# Reading an antibody interface on a DUF4286 protein

A tyrosine on one of the target's helices stood out at this site, meeting both chains of the starting antibody Fv. The target was a DUF4286 domain-containing protein from Flavobacteriaceae. Nothing was measured: all structures and effects on binding were computed.

Target sequence: MVIYNVTSNMSQSLEAEWLEWTREHIAQVLGTGLFMDARLTKVLVEEEDSSSTYSIQYKASSRESLDLYYEKYAPSLRKLAYDKFGETVLSFRTELEVIDEYRVHPNLN

Starting Fv: VH: EVTLKESGPALVKPTQTLTLTCTFSGFSLSTTGVGVGWIRQPPGKALEWLANILFNDQKMYNPSLKNRLTISKDTSKNQVVLTMTNMDPVDTATYYCARAILYAFDVWGQGTMVTVSS VL: DIQMTQSPSSLSASVGDRVTITCLASEDILGELAWYQQKPGKAPKLLIYAVSRLQSGVPSRFSGSGSGTDYTLTISSLQPEDFATYYCQQGLFNKFTFGGGTKVEIK

Folding the sequences together gives this model.
């Protein structure tokens, strides 16, 4: 299981606008049919420069699906983000592999 | 064999809510990349897409109708349901459900005619 | 929102004619373009998906081409059963837009 993680940092004054825009952006990414789900989270750290940091974790359907996303859709979707926010939102992208998943009551398969 | 069938009322009064059910067989809406969509066609007019629901429960709506539409699925019953509020005579059309694969609707239901009149 | 401008809206042709129908998208649709045929009183039928891929059972006289914003359906030699209305459709990010349709009639 591969997770495509996008971490974004922006000033607190831009946060509300970015959140509104980002919810539509997530819908477009999921609309490609290449991901099982997405999780939008706020990083709970006090930044000295009055900025906020968010993480969006997209669960790719397969390695092949993520590769197709990079090839076909990512250039257009990244351009849309850049056209809207430019350098006022800084983004960092990582790939995560799910090794194991644990629950408080792990009687589920 | 893949089949889809629309069911719902043939006649609706203005302001009422339309509920349409798509019952399908021969495929699963749990399969990665698969979706079901709703398309309508007023008599003598062009096709108009209404809404889609995907295997991952992502829902997409025609922007001009977004505030009137709700789509949902029941994977255990092989059903997709469309609800459209505040019906008007201009919404008189044939309503189709269709399977979505590879950005196209490859199998269509026969359609159901919905007339909205006083 | 992506608009699809289909032209012509109607055309008259004879059996054996080469017919060309065009669709223009308001922005790049990444090759997510399909063509449908519809006869009166019937549901549409998928002819072509992914620009140029023929759906199973579709005769080879139908072909599709194009990229970016410009797309074309061609019927190389029109047959009597091809008199119908044709629609293009884009499906980028699973949000769909149909063209206005092209009615192909007997000359």

Binder residues carry H: for the heavy chain or L: for the light chain, and unprefixed residues belong to the target. Numbering is sequential along each chain. Each trial mutated the best design so far, called the reference, and was compared with it.

## CDR-H2 and the surface from Ala27 to Met36

In trial 1, the predicted interaction between the target and the H:F55W, L:E32D variant suffered badly. H:Phe55 had rested against Gly33 and Met36, while L:Glu32 in CDR-L1 had formed a salt bridge with Lys72 and a hydrogen bond with Tyr73. The variant could not be placed reliably, and this trial alone could not separate the larger ring from the shorter acid.

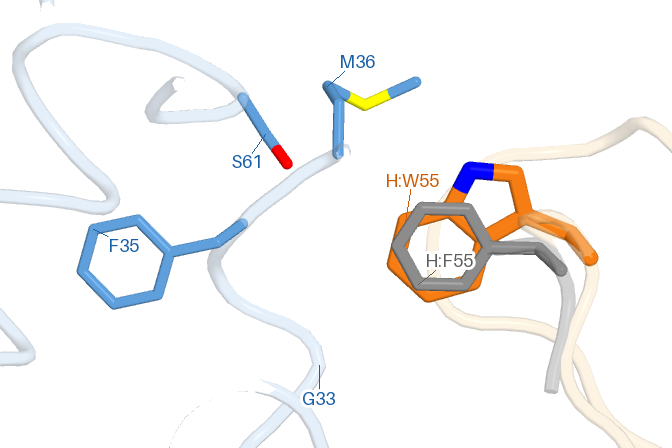
H:F55W overlaid on the reference pose near Gly33 and Met36, with the old side chain gray, the new one orange and target residues blue. Throughout, dashed lines are the polar contacts of just the one model drawn; some don't hold up in repeat predictions, and the text doesn't count them.

Owing to H:M60T, the modelled complex weakened greatly in trial 2. H:Met60 had only grazed Ala27, and the threonine variant had no dependable pose, so the contacts did not explain the loss.

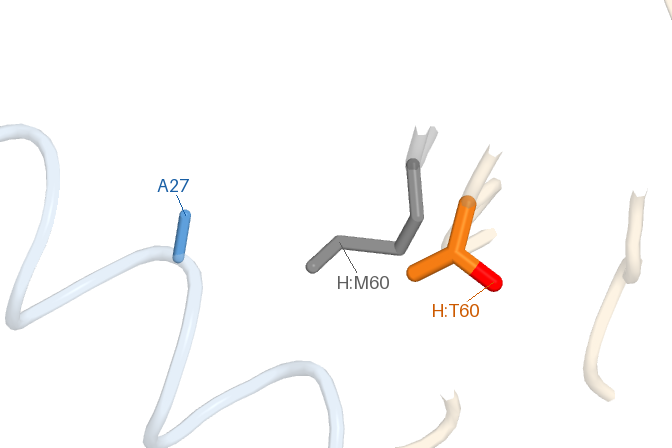
H:M60T beside target Ala27.

Once H:L54T was introduced in trial 3, the predicted interaction weakened sharply. H:Leu54 had lain against Gly31, where the lack of a side chain lets a partner approach the helix backbone. Threonine, shorter and more polar, probably covered that spot poorly, though its placement was uncertain.

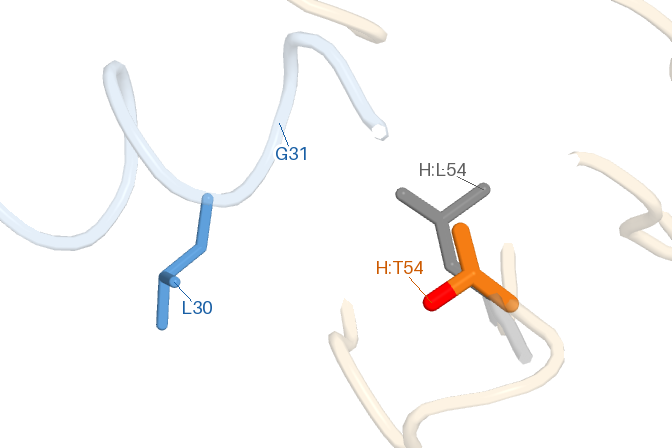
H:L54T overlaid on the reference pose, with target Leu30 and Gly31.

## The Tyr73 patch and the surroundings of Gly31

For the binder carrying L:F93N in trial 4, the computed association was strongly disfavored relative to the reference. L:Phe93 in CDR-L3 had nestled among Gln28, Thr32, Tyr73 and Leu77, bridging two helical stretches. No clear binding mode remained, plausibly because a small amide could not replace a broad nonpolar ring.

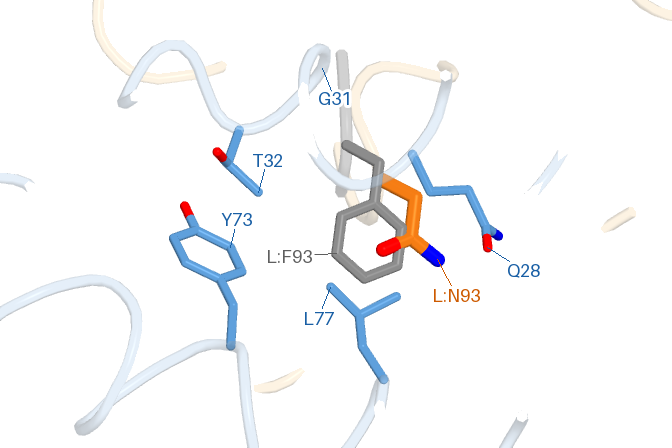
L:F93N overlaid on the reference pose, among Gln28, Thr32, Tyr73 and Leu77.

Predicted affinity after H:Y103L and L:E32S, in trial 5, stood far below that of the reference. H:Tyr103 in CDR-H3 and L:Glu32 had both touched and hydrogen-bonded to Tyr73. A leucine side chain cannot hydrogen-bond, and serine offers Lys72 no charge, so either mutation might have unsettled the complex.

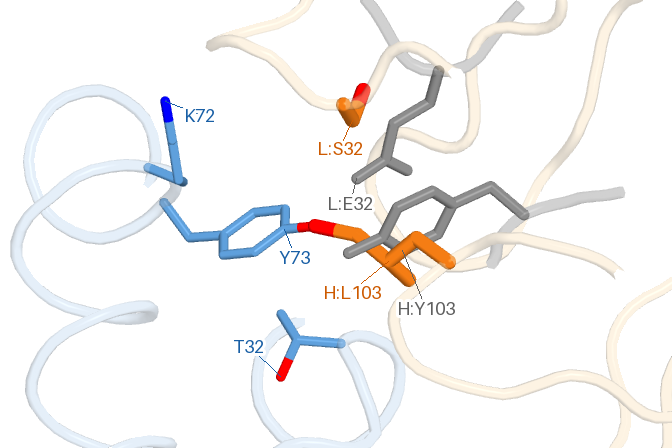
H:Y103L and L:E32S with target Thr32, Lys72 and Tyr73.

Trial 6 evaluated H:M60I, and the result was predicted to be a much looser binder than the reference. Methionine's faint contact with Ala27 again offered little explanation. Isoleucine and threonine both branch next to the backbone, which may have disturbed the shape of CDR-H2.

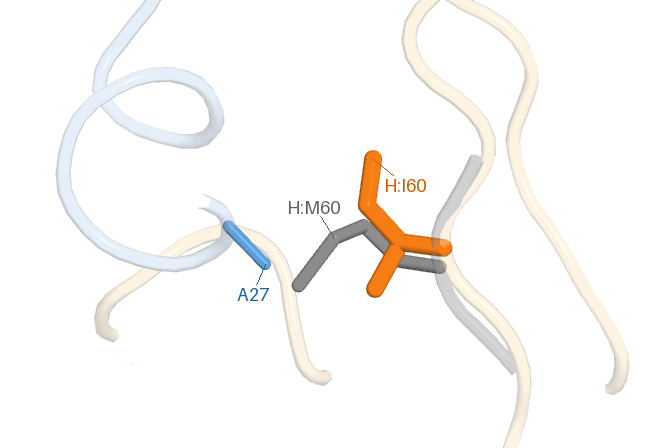
H:M60I overlaid on the reference pose, beside Ala27.

In trial 7, the modelled interaction with the H:T32K, H:L54F variant suffered heavily. H:Thr32 in CDR-H1 had merely brushed Gly33, Met36 and Ser61, while H:Leu54 had covered Gly31. Phenylalanine may have crowded the glycine, or lysine may have suited its surroundings poorly, but no trustworthy pose emerged to tell.

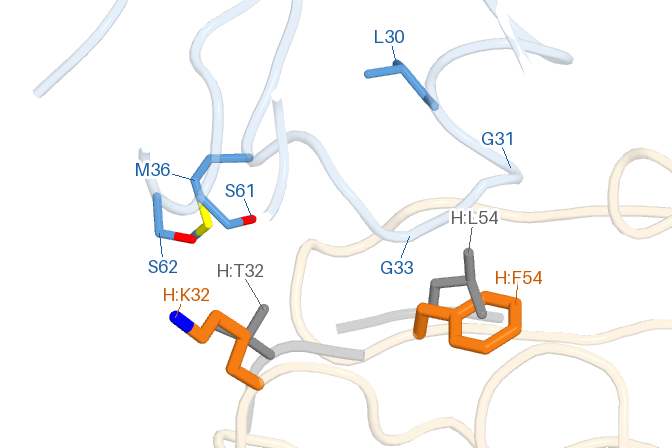
H:T32K and H:L54F overlaid on the reference pose, with Gly31, Gly33, Met36 and Ser61.

Owing to L:N94E, the computed complex became far weaker in trial 8. L:Asn94 in CDR-L3 had sat against Gly31 and hydrogen-bonded to its backbone. The new geometry was unresolved, but glutamate is longer and lacks the amide's hydrogen-bond donor, which probably made it a poor partner for a backbone carbonyl.

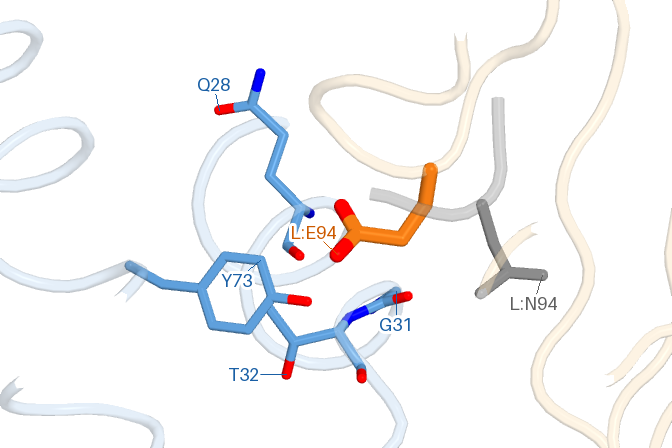
L:N94E overlaid on the reference pose, near target Gln28, Gly31 and Thr32.

## The light-chain loops and their target helices

Once L:E32D was introduced alone in trial 9, the predicted interaction strengthened. Aspartate kept the salt bridge with Lys72 and the hydrogen bond with Tyr73, while giving up glutamate's packing against both. With one fewer rotatable bond, it may have made the same polar contacts at a lower cost in flexibility. This variant became the reference, and it suggested that the loss in trial 1 came from H:F55W, alone or in combination.

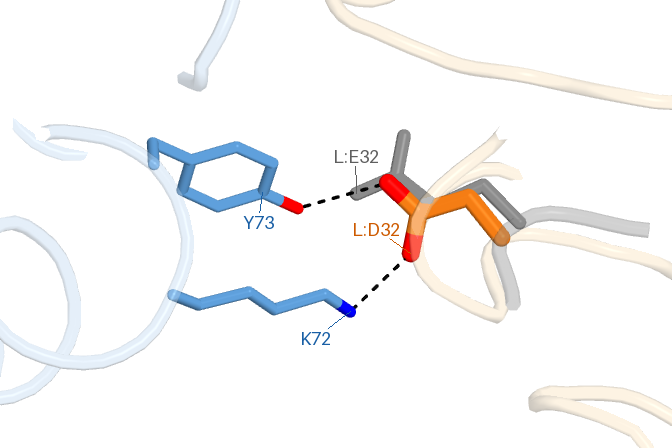
L:E32D with Lys72 and Tyr73.

For the binder carrying H:Q58L and L:L30Q in trial 10, the modelled association was heavily disfavored relative to the new reference. H:Gln58 in CDR-H2 had leaned on target Ala27 and Leu30, and L:Leu30 in CDR-L1 on Tyr73. One position lost polarity as the other gained it, and their effects could not be separated.

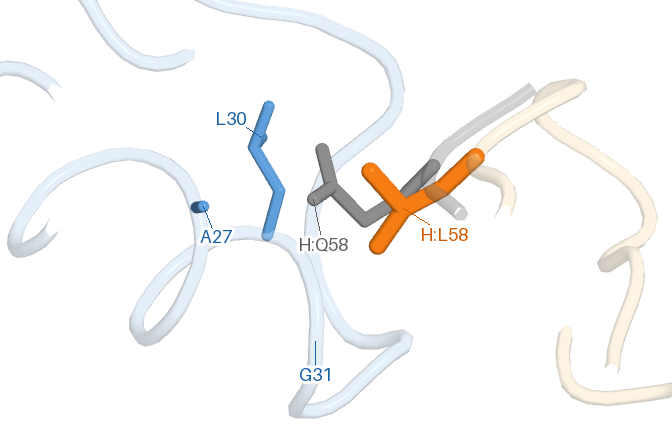
H:Q58L with target Ala27, Leu30 and Gly31.

Expected affinity after L:F93S, in trial 11, fell far below that of the reference. There the phenylalanine had contacted target Thr32, Tyr73 and Leu77. Serine gave no convincing pose and, like asparagine, presumably left this surface uncovered.

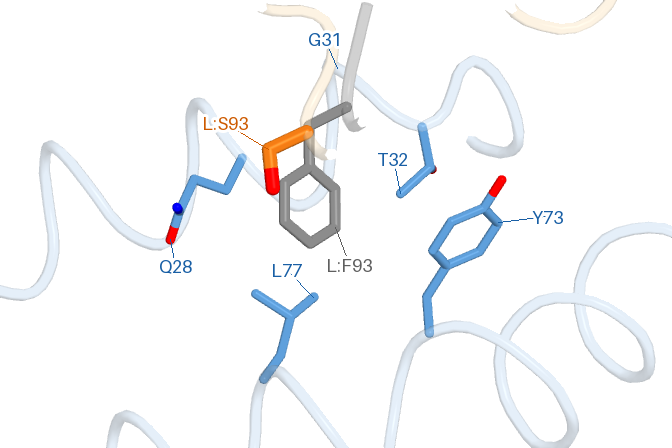
L:F93S overlaid on the reference pose, with target Thr32, Tyr73 and Leu77.

Trial 12 tested L:N94T, which gave a far looser predicted binder. Asparagine had held the Gly31 backbone through a hydrogen bond, whereas threonine's contacts could not be established. Together with the glutamate result, this suggested that the amide's reach and geometry mattered more than polarity alone.

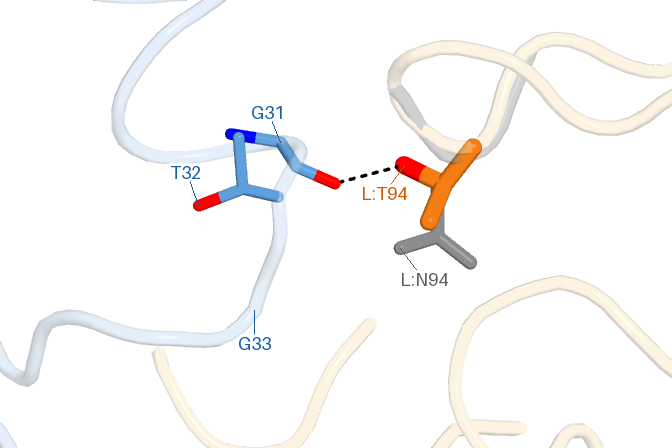
L:N94T beside target Gly31, Thr32 and Gly33.

In trial 13, the computed interaction with the L:L30T variant suffered severely. L:Leu30 had offered a nonpolar surface to Tyr73, which the shorter, more polar threonine probably could not match. That made L:L30Q a plausible contributor in trial 10, without clearing H:Q58L.

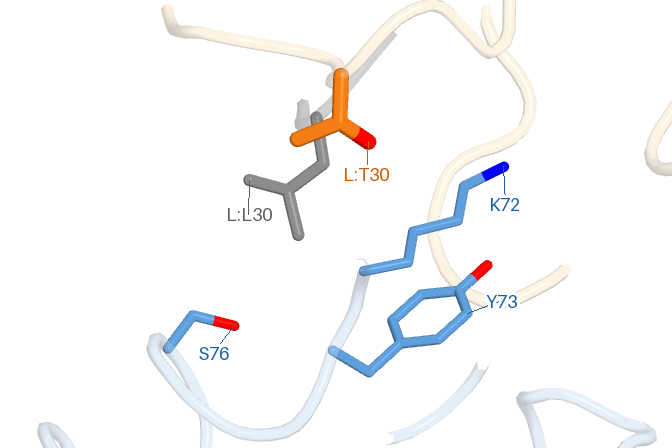
L:L30T with Lys72, Tyr73 and Ser76.

## From target Thr32 to the CDR-H1 edge

Owing to H:Q58K and H:Y103F together, the predicted complex weakened greatly in trial 14. In the reference, H:Gln58 had touched target Ala27 and Leu30. H:Tyr103 had lain against target Thr32 and Tyr73, hydrogen-bonding to the former's backbone and to the latter. Losing the hydroxyl could have broken those bonds, but the added positive charge could equally have been responsible.

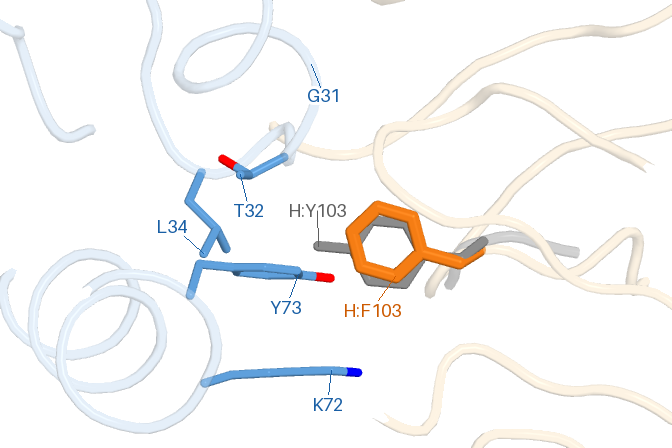
H:Y103F with target Thr32, Leu34 and Tyr73.

Once H:Y103Q was introduced in trial 15, the modelled interaction strengthened. Glutamine kept the hydrogen bond to the target's Thr32 backbone, while shedding the packing and the bond to Tyr73. The position therefore seemed to need a polar group within reach of that backbone more than a ring. Leucine and phenylalanine lack such a group, although neither was tried alone. H:Y103Q joined L:E32D in the reference.

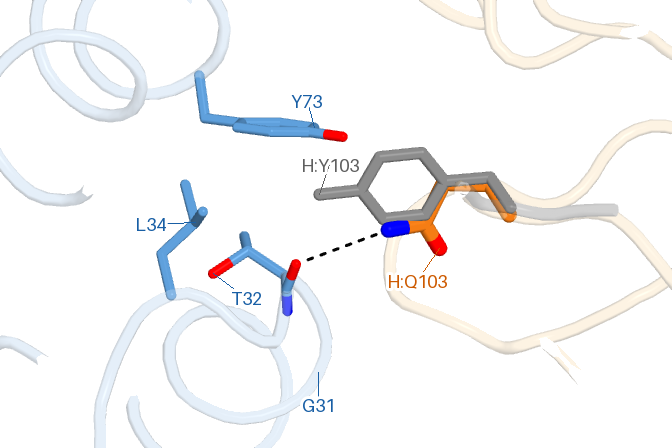
H:Y103Q with target Gly31, Thr32, Leu34 and Tyr73.

For the binder carrying L:F93R in trial 16, the predicted association was much less favorable than for the reference. The ring had fitted among target Gln28, Thr32, Tyr73 and Leu77, and the arginine variant found no settled placement. Arginine is large but charged and flexible, so bulk alone apparently did not satisfy this patch.

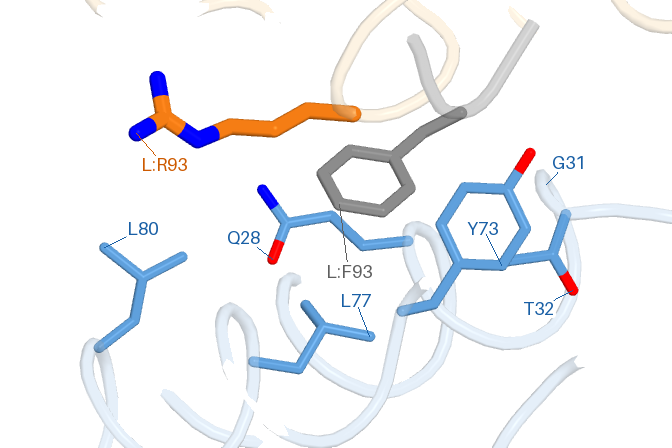
L:F93R overlaid on the reference pose, with target Gln28, Thr32, Tyr73 and Leu77.

Computed affinity after H:T32E and H:F105L, in trial 17, stood above that of the reference. Where threonine had only skimmed the target, H:Glu32 lay against Met36 and hydrogen-bonded to Ser61 and Ser65. Its longer side chain ends in a carboxylate, a good acceptor for serine hydroxyls. Neither H:Phe105 nor H:Leu105 in CDR-H3 made lasting contact with the target. The new bonds offered the likelier explanation, but an indirect effect of H:F105L could not be excluded. Both mutations were kept.

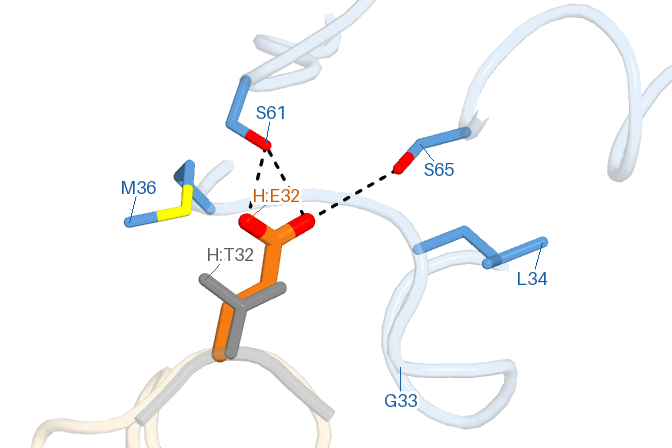
H:T32E with Met36, Ser61 and Ser65.

## The whole interface

The best design combined L:E32D, H:Y103Q, H:T32E and H:F105L. It was predicted to bind far better than the starting Fv, with a confidently modelled interface.

Final Fv: VH: EVTLKESGPALVKPTQTLTLTCTFSGFSLSTEGVGVGWIRQPPGKALEWLANILFNDQKMYNPSLKNRLTISKDTSKNQVVLTMTNMDPVDTATYYCARAILQALDVWGQGTMVTVSS VL: DIQMTQSPSSLSASVGDRVTITCLASEDILGDLAWYQQKPGKAPKLLIYAVSRLQSGVPSRFSGSGSGTDYTLTISSLQPEDFATYYCQQGLFNKFTFGGGTKVEIK

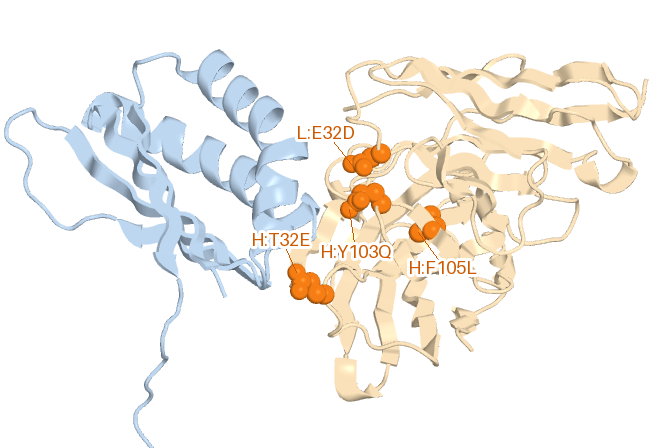
The final complex, with the target pale blue, the binder pale orange and side chains that differ from the start as orange spheres.

Around Tyr73, the predictions favored nonpolar cover from L:Phe93 and L:Leu30, joined by the untested L:Leu92. Beside these they favored a short acid, L:Asp32, paired with Lys72 and Tyr73.

Along the target backbone, they favored neutral amides: L:Asn94 at Gly31 and H:Gln103 at Thr32, with the untested H:Asn56 bonding to Leu30 and Phe35. H:Leu54, H:Phe55 and H:Gln58 supplied the neighboring packing. At the edge, a long acid, H:Glu32, reached Ser61 and Ser65, though it was judged only alongside H:F105L.

The predictions argued against polar or charged replacements for L:Phe93, threonine in place of H:Leu54 or L:Leu30, glutamate or threonine at L:Asn94, and beta-branched residues at H:Met60. Less certainly, since these mutations came in pairs, they also disfavored enlarging H:Leu54 or H:Phe55 and replacing H:Gln58.